Changing a nanobody against a Campylobacter periplasmic protein

The target is a periplasmic protein from Campylobacter.

Target sequence: MRKILIFCALGALALGAQNACEEYVKQSKIYLNELYETKSKQLKDDPQAFRLFELKFSELQKAQEGQAALIIQSGDEKFCERESAKIKSMLDEMRAEKAQK

Starting nanobody, numbered sequentially along the chain: EVQLVESGGGVVQPGGSLRLSCAASGFTISNYNLYWYRQAAGIERELIASILSDGSTSYVDSVKGRFTISRDNSENTMYLQMNSLRAEDTGLYYCAKAPGGLPFLPPSLLDILIVWGQGTLVTVSS

In silico complex, binder last:
């Protein structure tokens, strides 16, 4: 029953994202990877700091994966839509800056 | 290539003023929460001032009324105006950009994603 209602609510959204919170989780993973790349460049000349960063980033990825199901189950579509829009705007900015070169 | 570059540090007498600049590249500063931190010798970095994406500001008690954080979006630059400087204000000053959009993640893990500048040294001595 709940999954049938999700299909009715998706409209023109991407087929891989069944509701607003699935889209938010998807976009947050992409954004987290872009943040990894940014921080890696800052740390490129400090191997000890970079090694510590990678260890802690692995923990951060695990925490995101652990939260993903809870976020989707929450069904808080208004919150997820708002946060997904923030991430998309931040991603667009990061990509535009890279392409400017 | 997200970067933050601080400038404007120097040697000043007690009661003097300095204006620090934080030039940002690779992102639009008005979209993010930005911070000034300082680090005295042998002490951890401490947050002293913040400017949120909505323009709201906050300060720790030790700098309230003396320091003012601001930004100029057309120059993509954040500033820290420091007045009535004291010897205890001596330290290395960093600007910092926090990530946004990840409210479900523990703040203690998110701090590894803060982007820091290289710092600018402020020395207050007579």

The structures and the effects of every change are computed predictions, not measurements.

1. What does L102Q, in the binder's CDR3 loop, do to the starting design? Predicted binding is about the same. Leucine rests against target Y31, whereas the polar glutamine hydrogen-bonds to target Q67. Binder F104 and L105 also reach Q67, but contacts with target Y24, E83 and E93 are lost, so the exchange may simply balance. The starting design remains the template, the best design so far and the basis for the next round.

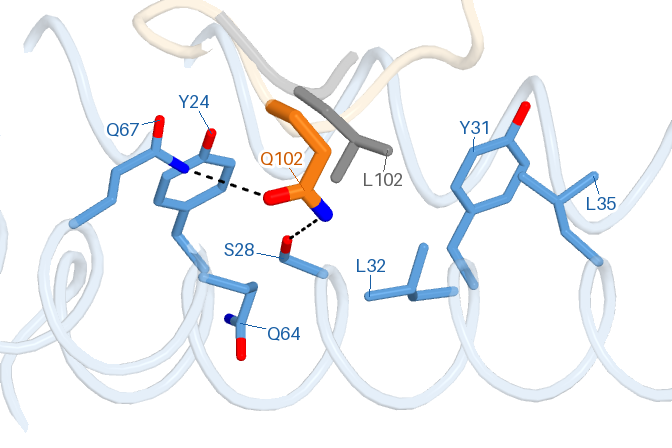
L102Q near target Y31, Q64 and Q67, with the old side chain in gray, the new one in orange and target residues in blue. Each close-up shows one of several predicted models, with close polar atoms joined by dashes; the text goes by what most predictions agree on, which may be fewer bonds.

2. How does L102I fare at the same position? It is predicted to diminish binding. Isoleucine only grazes target Y24, Y31, L32 and L35. Binder P103 trades target E83 for Y24, and binder F104 loses target Y24 and I71. Isoleucine branches closer to the backbone than leucine or glutamine, which may unsettle the loop.

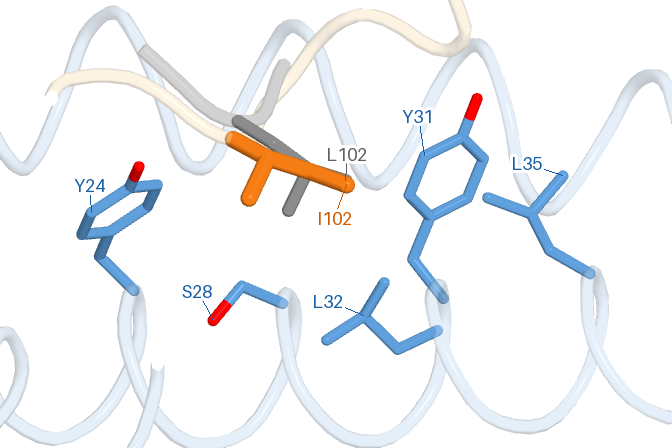
L102I beside target Y24, Y31, L32 and L35.

3. And what about L102M? The predicted effect is neutral, so leucine stays. Methionine lies against target L32 and Q64 instead of Y31, while binder P103 and F104 lose target E83 and Y24, respectively. With flexible glutamine and methionine both tolerated, shape seems to matter more than polarity here.

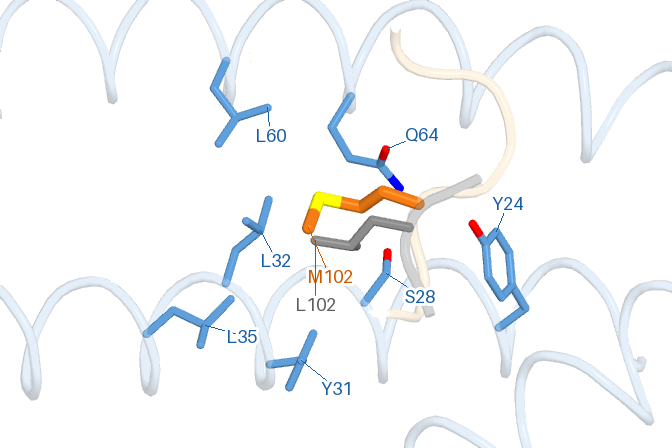
L102M with target Y31, L32 and Q64.

4. What happens with Y32R+F104T+L105V+I112D, spanning CDR1 and CDR3? Predicted binding is far weaker, and the binder has no reliable placement. In the template, F104 touches target Y24 and I71, L105 meets target L60, A63 and Q64, and I112 sits among target F53, K56, F57 and L60. Smaller or charged replacements probably suit these largely oily surfaces poorly, though the loss of the binder's Y32 ring could also contribute.

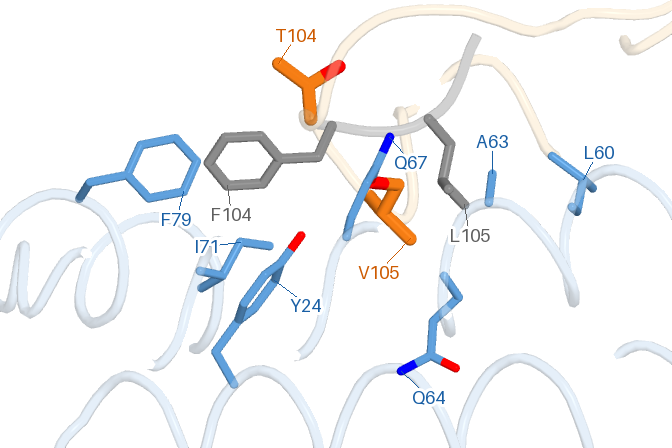
F104T and L105V with target Y24, L60, Q64 and I71.

5. Where does T28R+Y32H+L105Q+I114D lead? The predicted effect is strongly negative, leaving the pose uncertain. The two CDR1 changes replace hydrogen-bond partners of target E93. In CDR3, a polar amide replaces the leucine against target L60, and position 114 gains a charge. No single change can be assigned the blame.

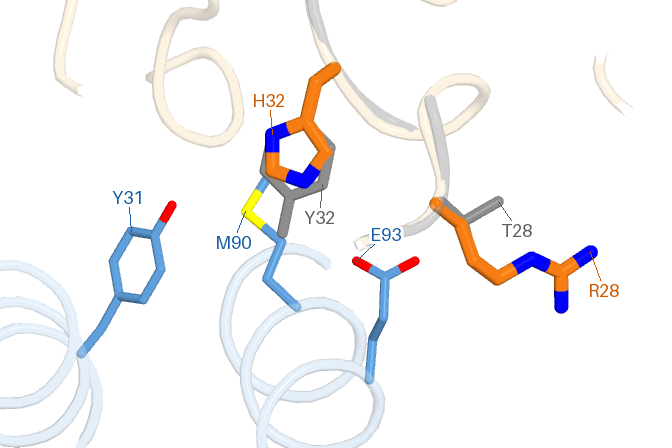
Y32H and T28R laid onto the template's pose, near target Y31, M90 and E93.

6. Does I114S, late in CDR3, make a difference? Predicted binding is essentially unchanged, and the template is kept. The backbone hydrogen bond to target K39 disappears, and serine finds no lasting partner. The pose shifts: binder G101 bonds to target S28 instead of Y24, and binder L102 moves from target Y31 to L60 and Q64, which may compensate.

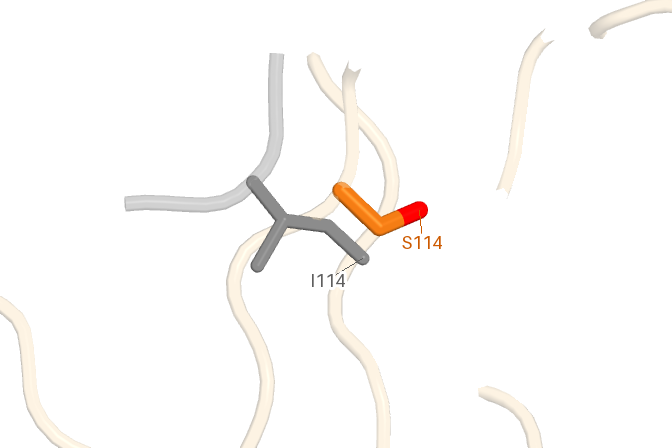
I114S, with no target residue close enough to be drawn.

7. What comes of G100V in CDR3? It is predicted to diminish binding sharply. The glycine backbone hydrogen-bonds to target Y31, but the valine variant cannot be placed with confidence. Glycine takes little room and permits backbone angles that valine resists, and either property could matter here.

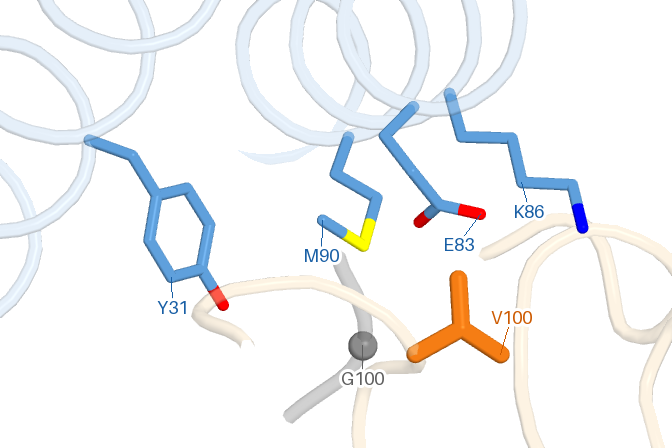
G100V near target Y31, E83, K86 and M90.

8. How about G101W, one residue along? Predicted binding holds about level, so glycine is retained. Tryptophan keeps the backbone hydrogen bond to target Y24, adds one to Q67, and spreads across target S28, Y31, L32, Q64, I87 and M90. However, the pose moves, pulling binder L102 off target Y31 and binder P103 off target F79 and E83. The large ring seems to gain its contacts at its neighbors' expense.

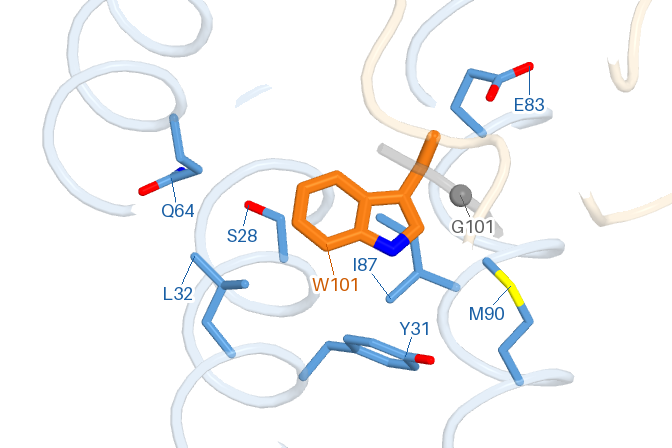
G101W among target S28, Y31, L32, Q64, I87 and M90.

9. What is the effect of Y32L in CDR1? Predicted binding is much weaker, with no dependable pose. The binder's tyrosine lays its ring on target M90 and hydrogen-bonds to target E93. Leucine remains hydrophobic but has neither a flat ring nor a hydroxyl, suggesting that one or both are important.

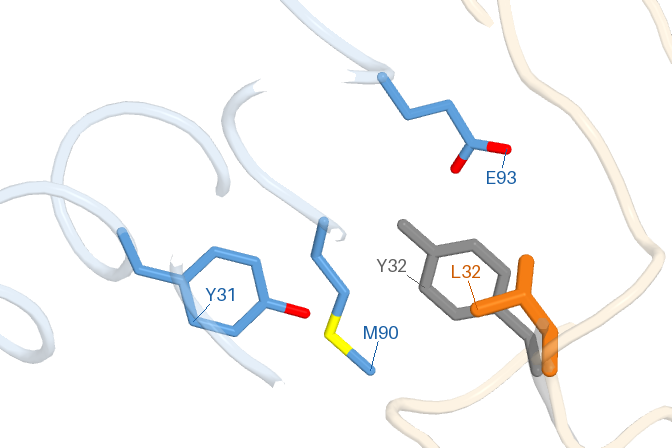
Y32L laid onto the template's pose, beside target Y31, M90 and E93.

10. How does the design respond to P99V in CDR3? The predicted effect is heavily negative, and no clear binding arrangement emerges. Proline sits against target L35. Valine is similarly small and oily, so the loss may reflect the way proline's ring constrains the backbone near the start of the loop.

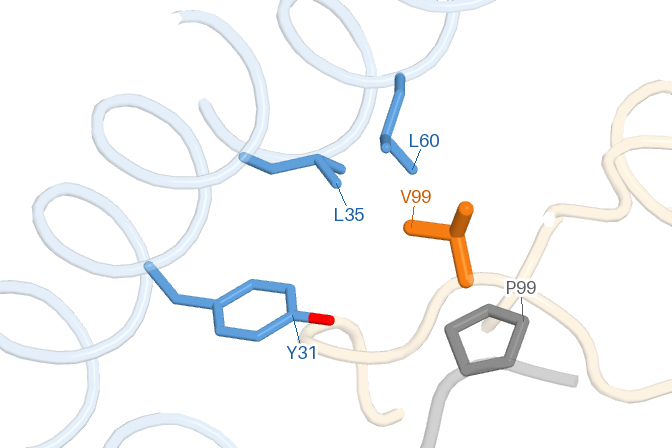
P99V with target Y31, L35 and L60.

11. What follows from G101Q+L102E+F104Y+I114D, all in CDR3? Together they are predicted to diminish binding greatly, leaving no trustworthy contacts to inspect. The set adds two negative charges, one replacing the leucine against target Y31, and puts a hydroxyl on the ring that meets target Y24 and I71. Burying these polar groups could be costly, but their effects cannot be separated.

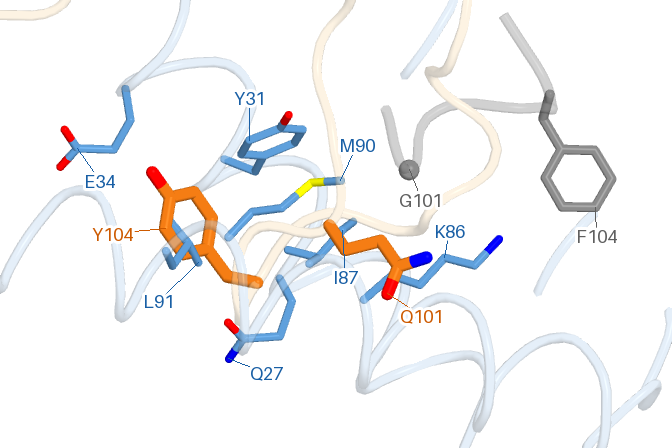
F104Y and G101Q laid onto the template's pose, with target Q27, Y31, E34, I87 and M90.

12. And G101A+P103G+L105P+L113I, in the same loop? Predicted binding is far weaker, and the binder's position is unresolved. In the template, P103 meets target F79 and E83, while L113 nestles among target L35, F53, F57 and L60. Redistributing glycine and proline alters where a loop can bend, so the combination may disturb both patches at once.

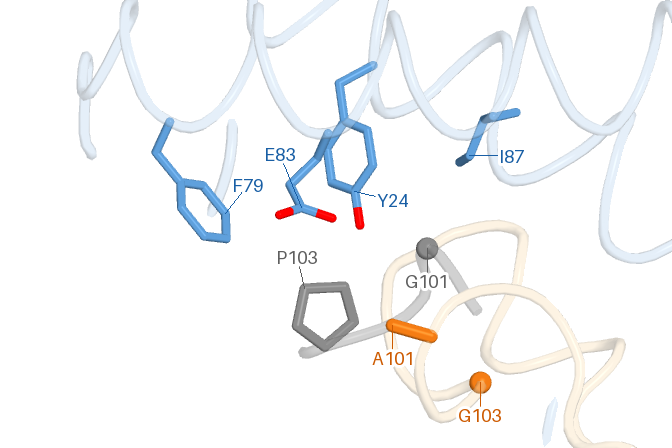
G101A and P103G laid onto the template's pose, near target Y24, F79, E83 and I87.

13. What does N31R do in CDR1? It is predicted to boost binding. Asparagine hydrogen-bonds to target E93, whereas arginine forms a salt bridge with that glutamate and a hydrogen bond to target S89. Its length and positive charge plausibly suit this polar stretch of helix. The N31R design becomes the template.

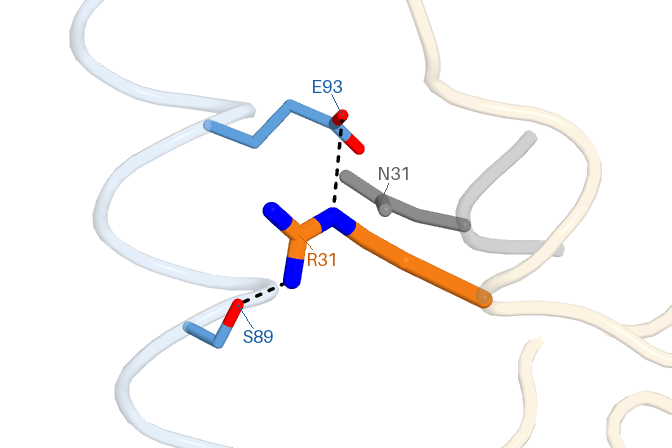
N31R with target S89 and E93.

14. Does T57I in CDR2 matter? Predicted binding stays about the same, and the change is not adopted in this round. Neither threonine nor isoleucine makes a persistent contact with the target. A backbone hydrogen bond from binder P99 to target Y31 drops out, for reasons the contacts do not reveal.

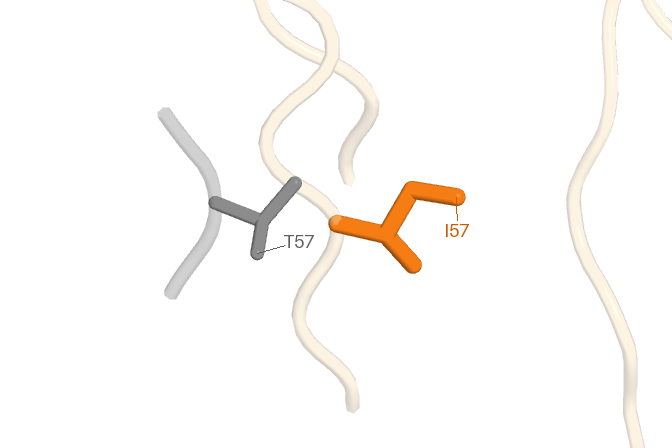
T57I, with no target residue near enough to appear.

15. How does L113F in CDR3 turn out? Predicted binding is stronger. Phenylalanine keeps leucine's contacts with target L35, F53, F57 and L60 and extends to Y36 and K39, probably filling this hydrophobic patch more completely. Binder I114 loses its backbone bond to target K39, but target K56 gains a backbone hydrogen bond from binder S108, packing from L109 and a salt bridge from D111. The template now carries N31R+L113F.

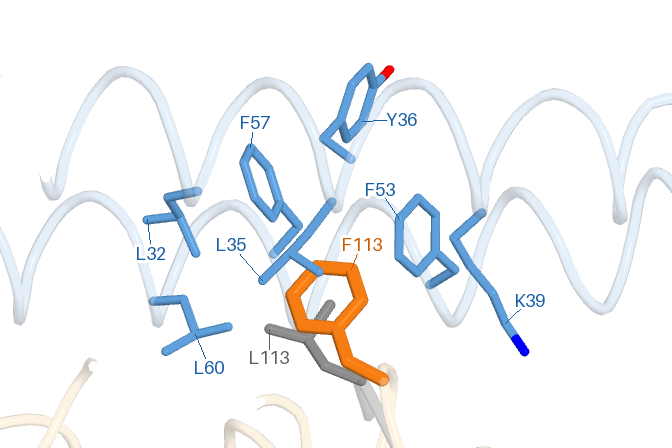
L113F among target L35, Y36, K39, F53, F57 and L60.

16. What about P106M, in the middle of CDR3? The predicted effect is strongly negative, with no well-defined pose. Proline only brushes target A63, so direct contact does not explain the result. Its rigid ring may instead hold the loop in a shape that presents the neighboring side chains.

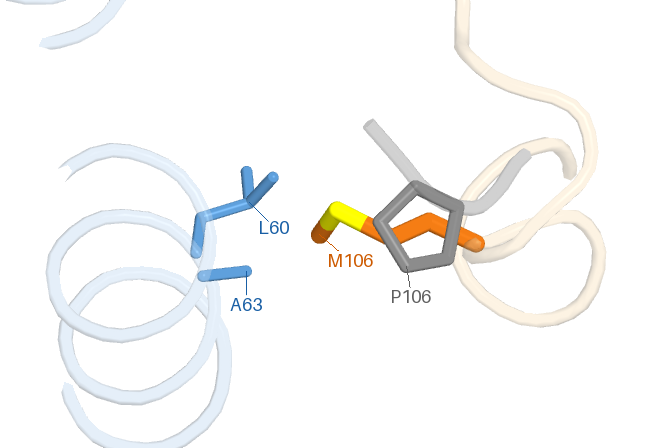
P106M laid onto the template's pose, near target L60 and A63.

17. What results from R31K+P103Y+L110V+F113V, across CDR1 and CDR3? The set is predicted to diminish binding severely, and the complex is too uncertain to read. Lysine preserves the charge at binder position 31, but tyrosine replaces a compact proline against target F79 and E83, and both valines shorten side chains that touch target L60. Crowding and lost hydrophobic contact are both possible causes.

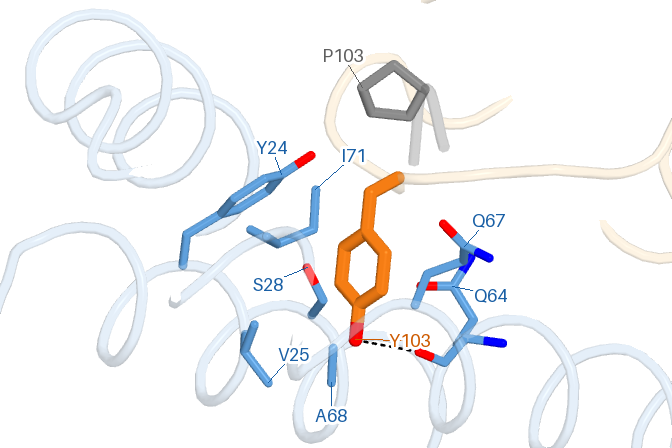
P103Y with target Y24, S28, Q64, Q67 and I71.

18. How does R31N+S53D+T57I+L105V, touching all three CDRs, compare? Its predicted effect is positive, and all four changes enter the template. In CDR2, S53 has no stable partner, whereas D53 forms a salt bridge with target K86, despite the like charge of target E83 nearby. The restored N31 gives up the salt bridge to target E93 but still bonds to S89 and rests against K86 and M90. Binder V105 keeps only target Q64, and binder I57 still has no steady contact. Elsewhere, binder V2 and P99 gain contacts with target E97 and Y31, while some packing on target Y24, S28 and Y36 is lost. The new salt bridge is a plausible contributor, but no variant isolates it.

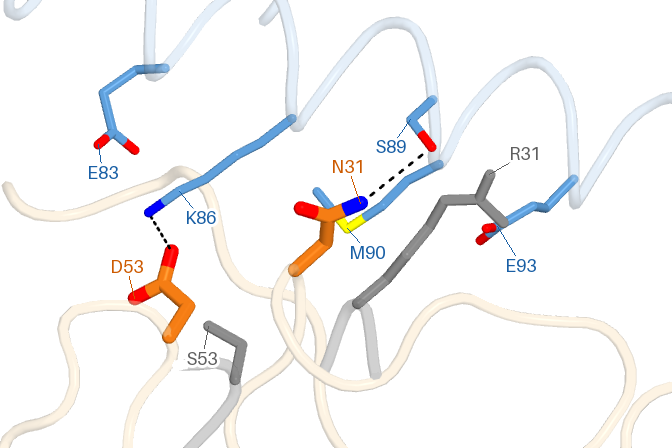
R31N and S53D with target E83, K86, S89, M90 and E93.

The best design overall comes from round 18. It differs from the start by S53D+T57I+L105V+L113F, its predicted binding is far stronger, and its interface is modelled with confidence.

Final sequence: EVQLVESGGGVVQPGGSLRLSCAASGFTISNYNLYWYRQAAGIERELIASILDDGSISYVDSVKGRFTISRDNSENTMYLQMNSLRAEDTGLYYCAKAPGGLPFVPPSLLDIFIVWGQGTLVTVSS

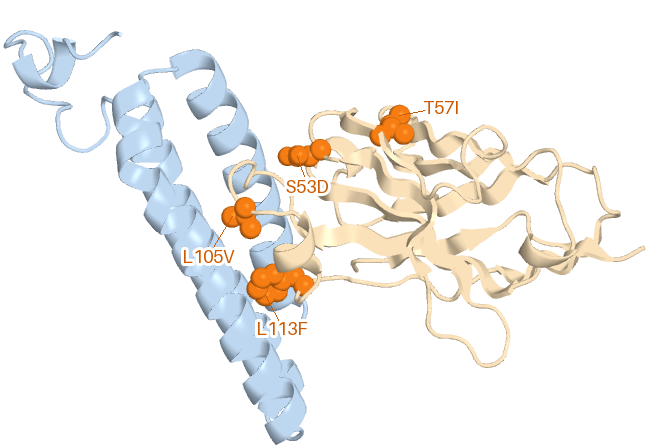
The whole final complex, with the target in pale blue, the binder in pale orange and side chains that differ from the start as orange spheres.

Against this helical target, the predictions favor a CDR3 that covers the patch around target L35, F53, F57 and L60 with hydrophobic side chains. Binder L109, L110, I112 and F113 do that work, with phenylalanine preferred over leucine at 113. Binder P103 and F104 cover a second patch around target I71 and F79.

Around these patches, the predictions favor matched polar partners: binder T28 and Y32 for target E93, with the tyrosine ring on target M90, and asparagine or arginine at binder position 31 for target S89. The binder's acidic D53 and D111 pair with target K86 and K56, although neither is tested alone.

The predictions also favor keeping binder Y32, P99, G100 and P106, since the single replacement tried at each is very costly. There is more freedom at 57, 101, 102 and 114, though isoleucine at 102 is best avoided. So are combinations that put polar or charged groups in place of CDR3's hydrophobic contacts, shrink several of them at once, or rearrange the loop's glycines and prolines.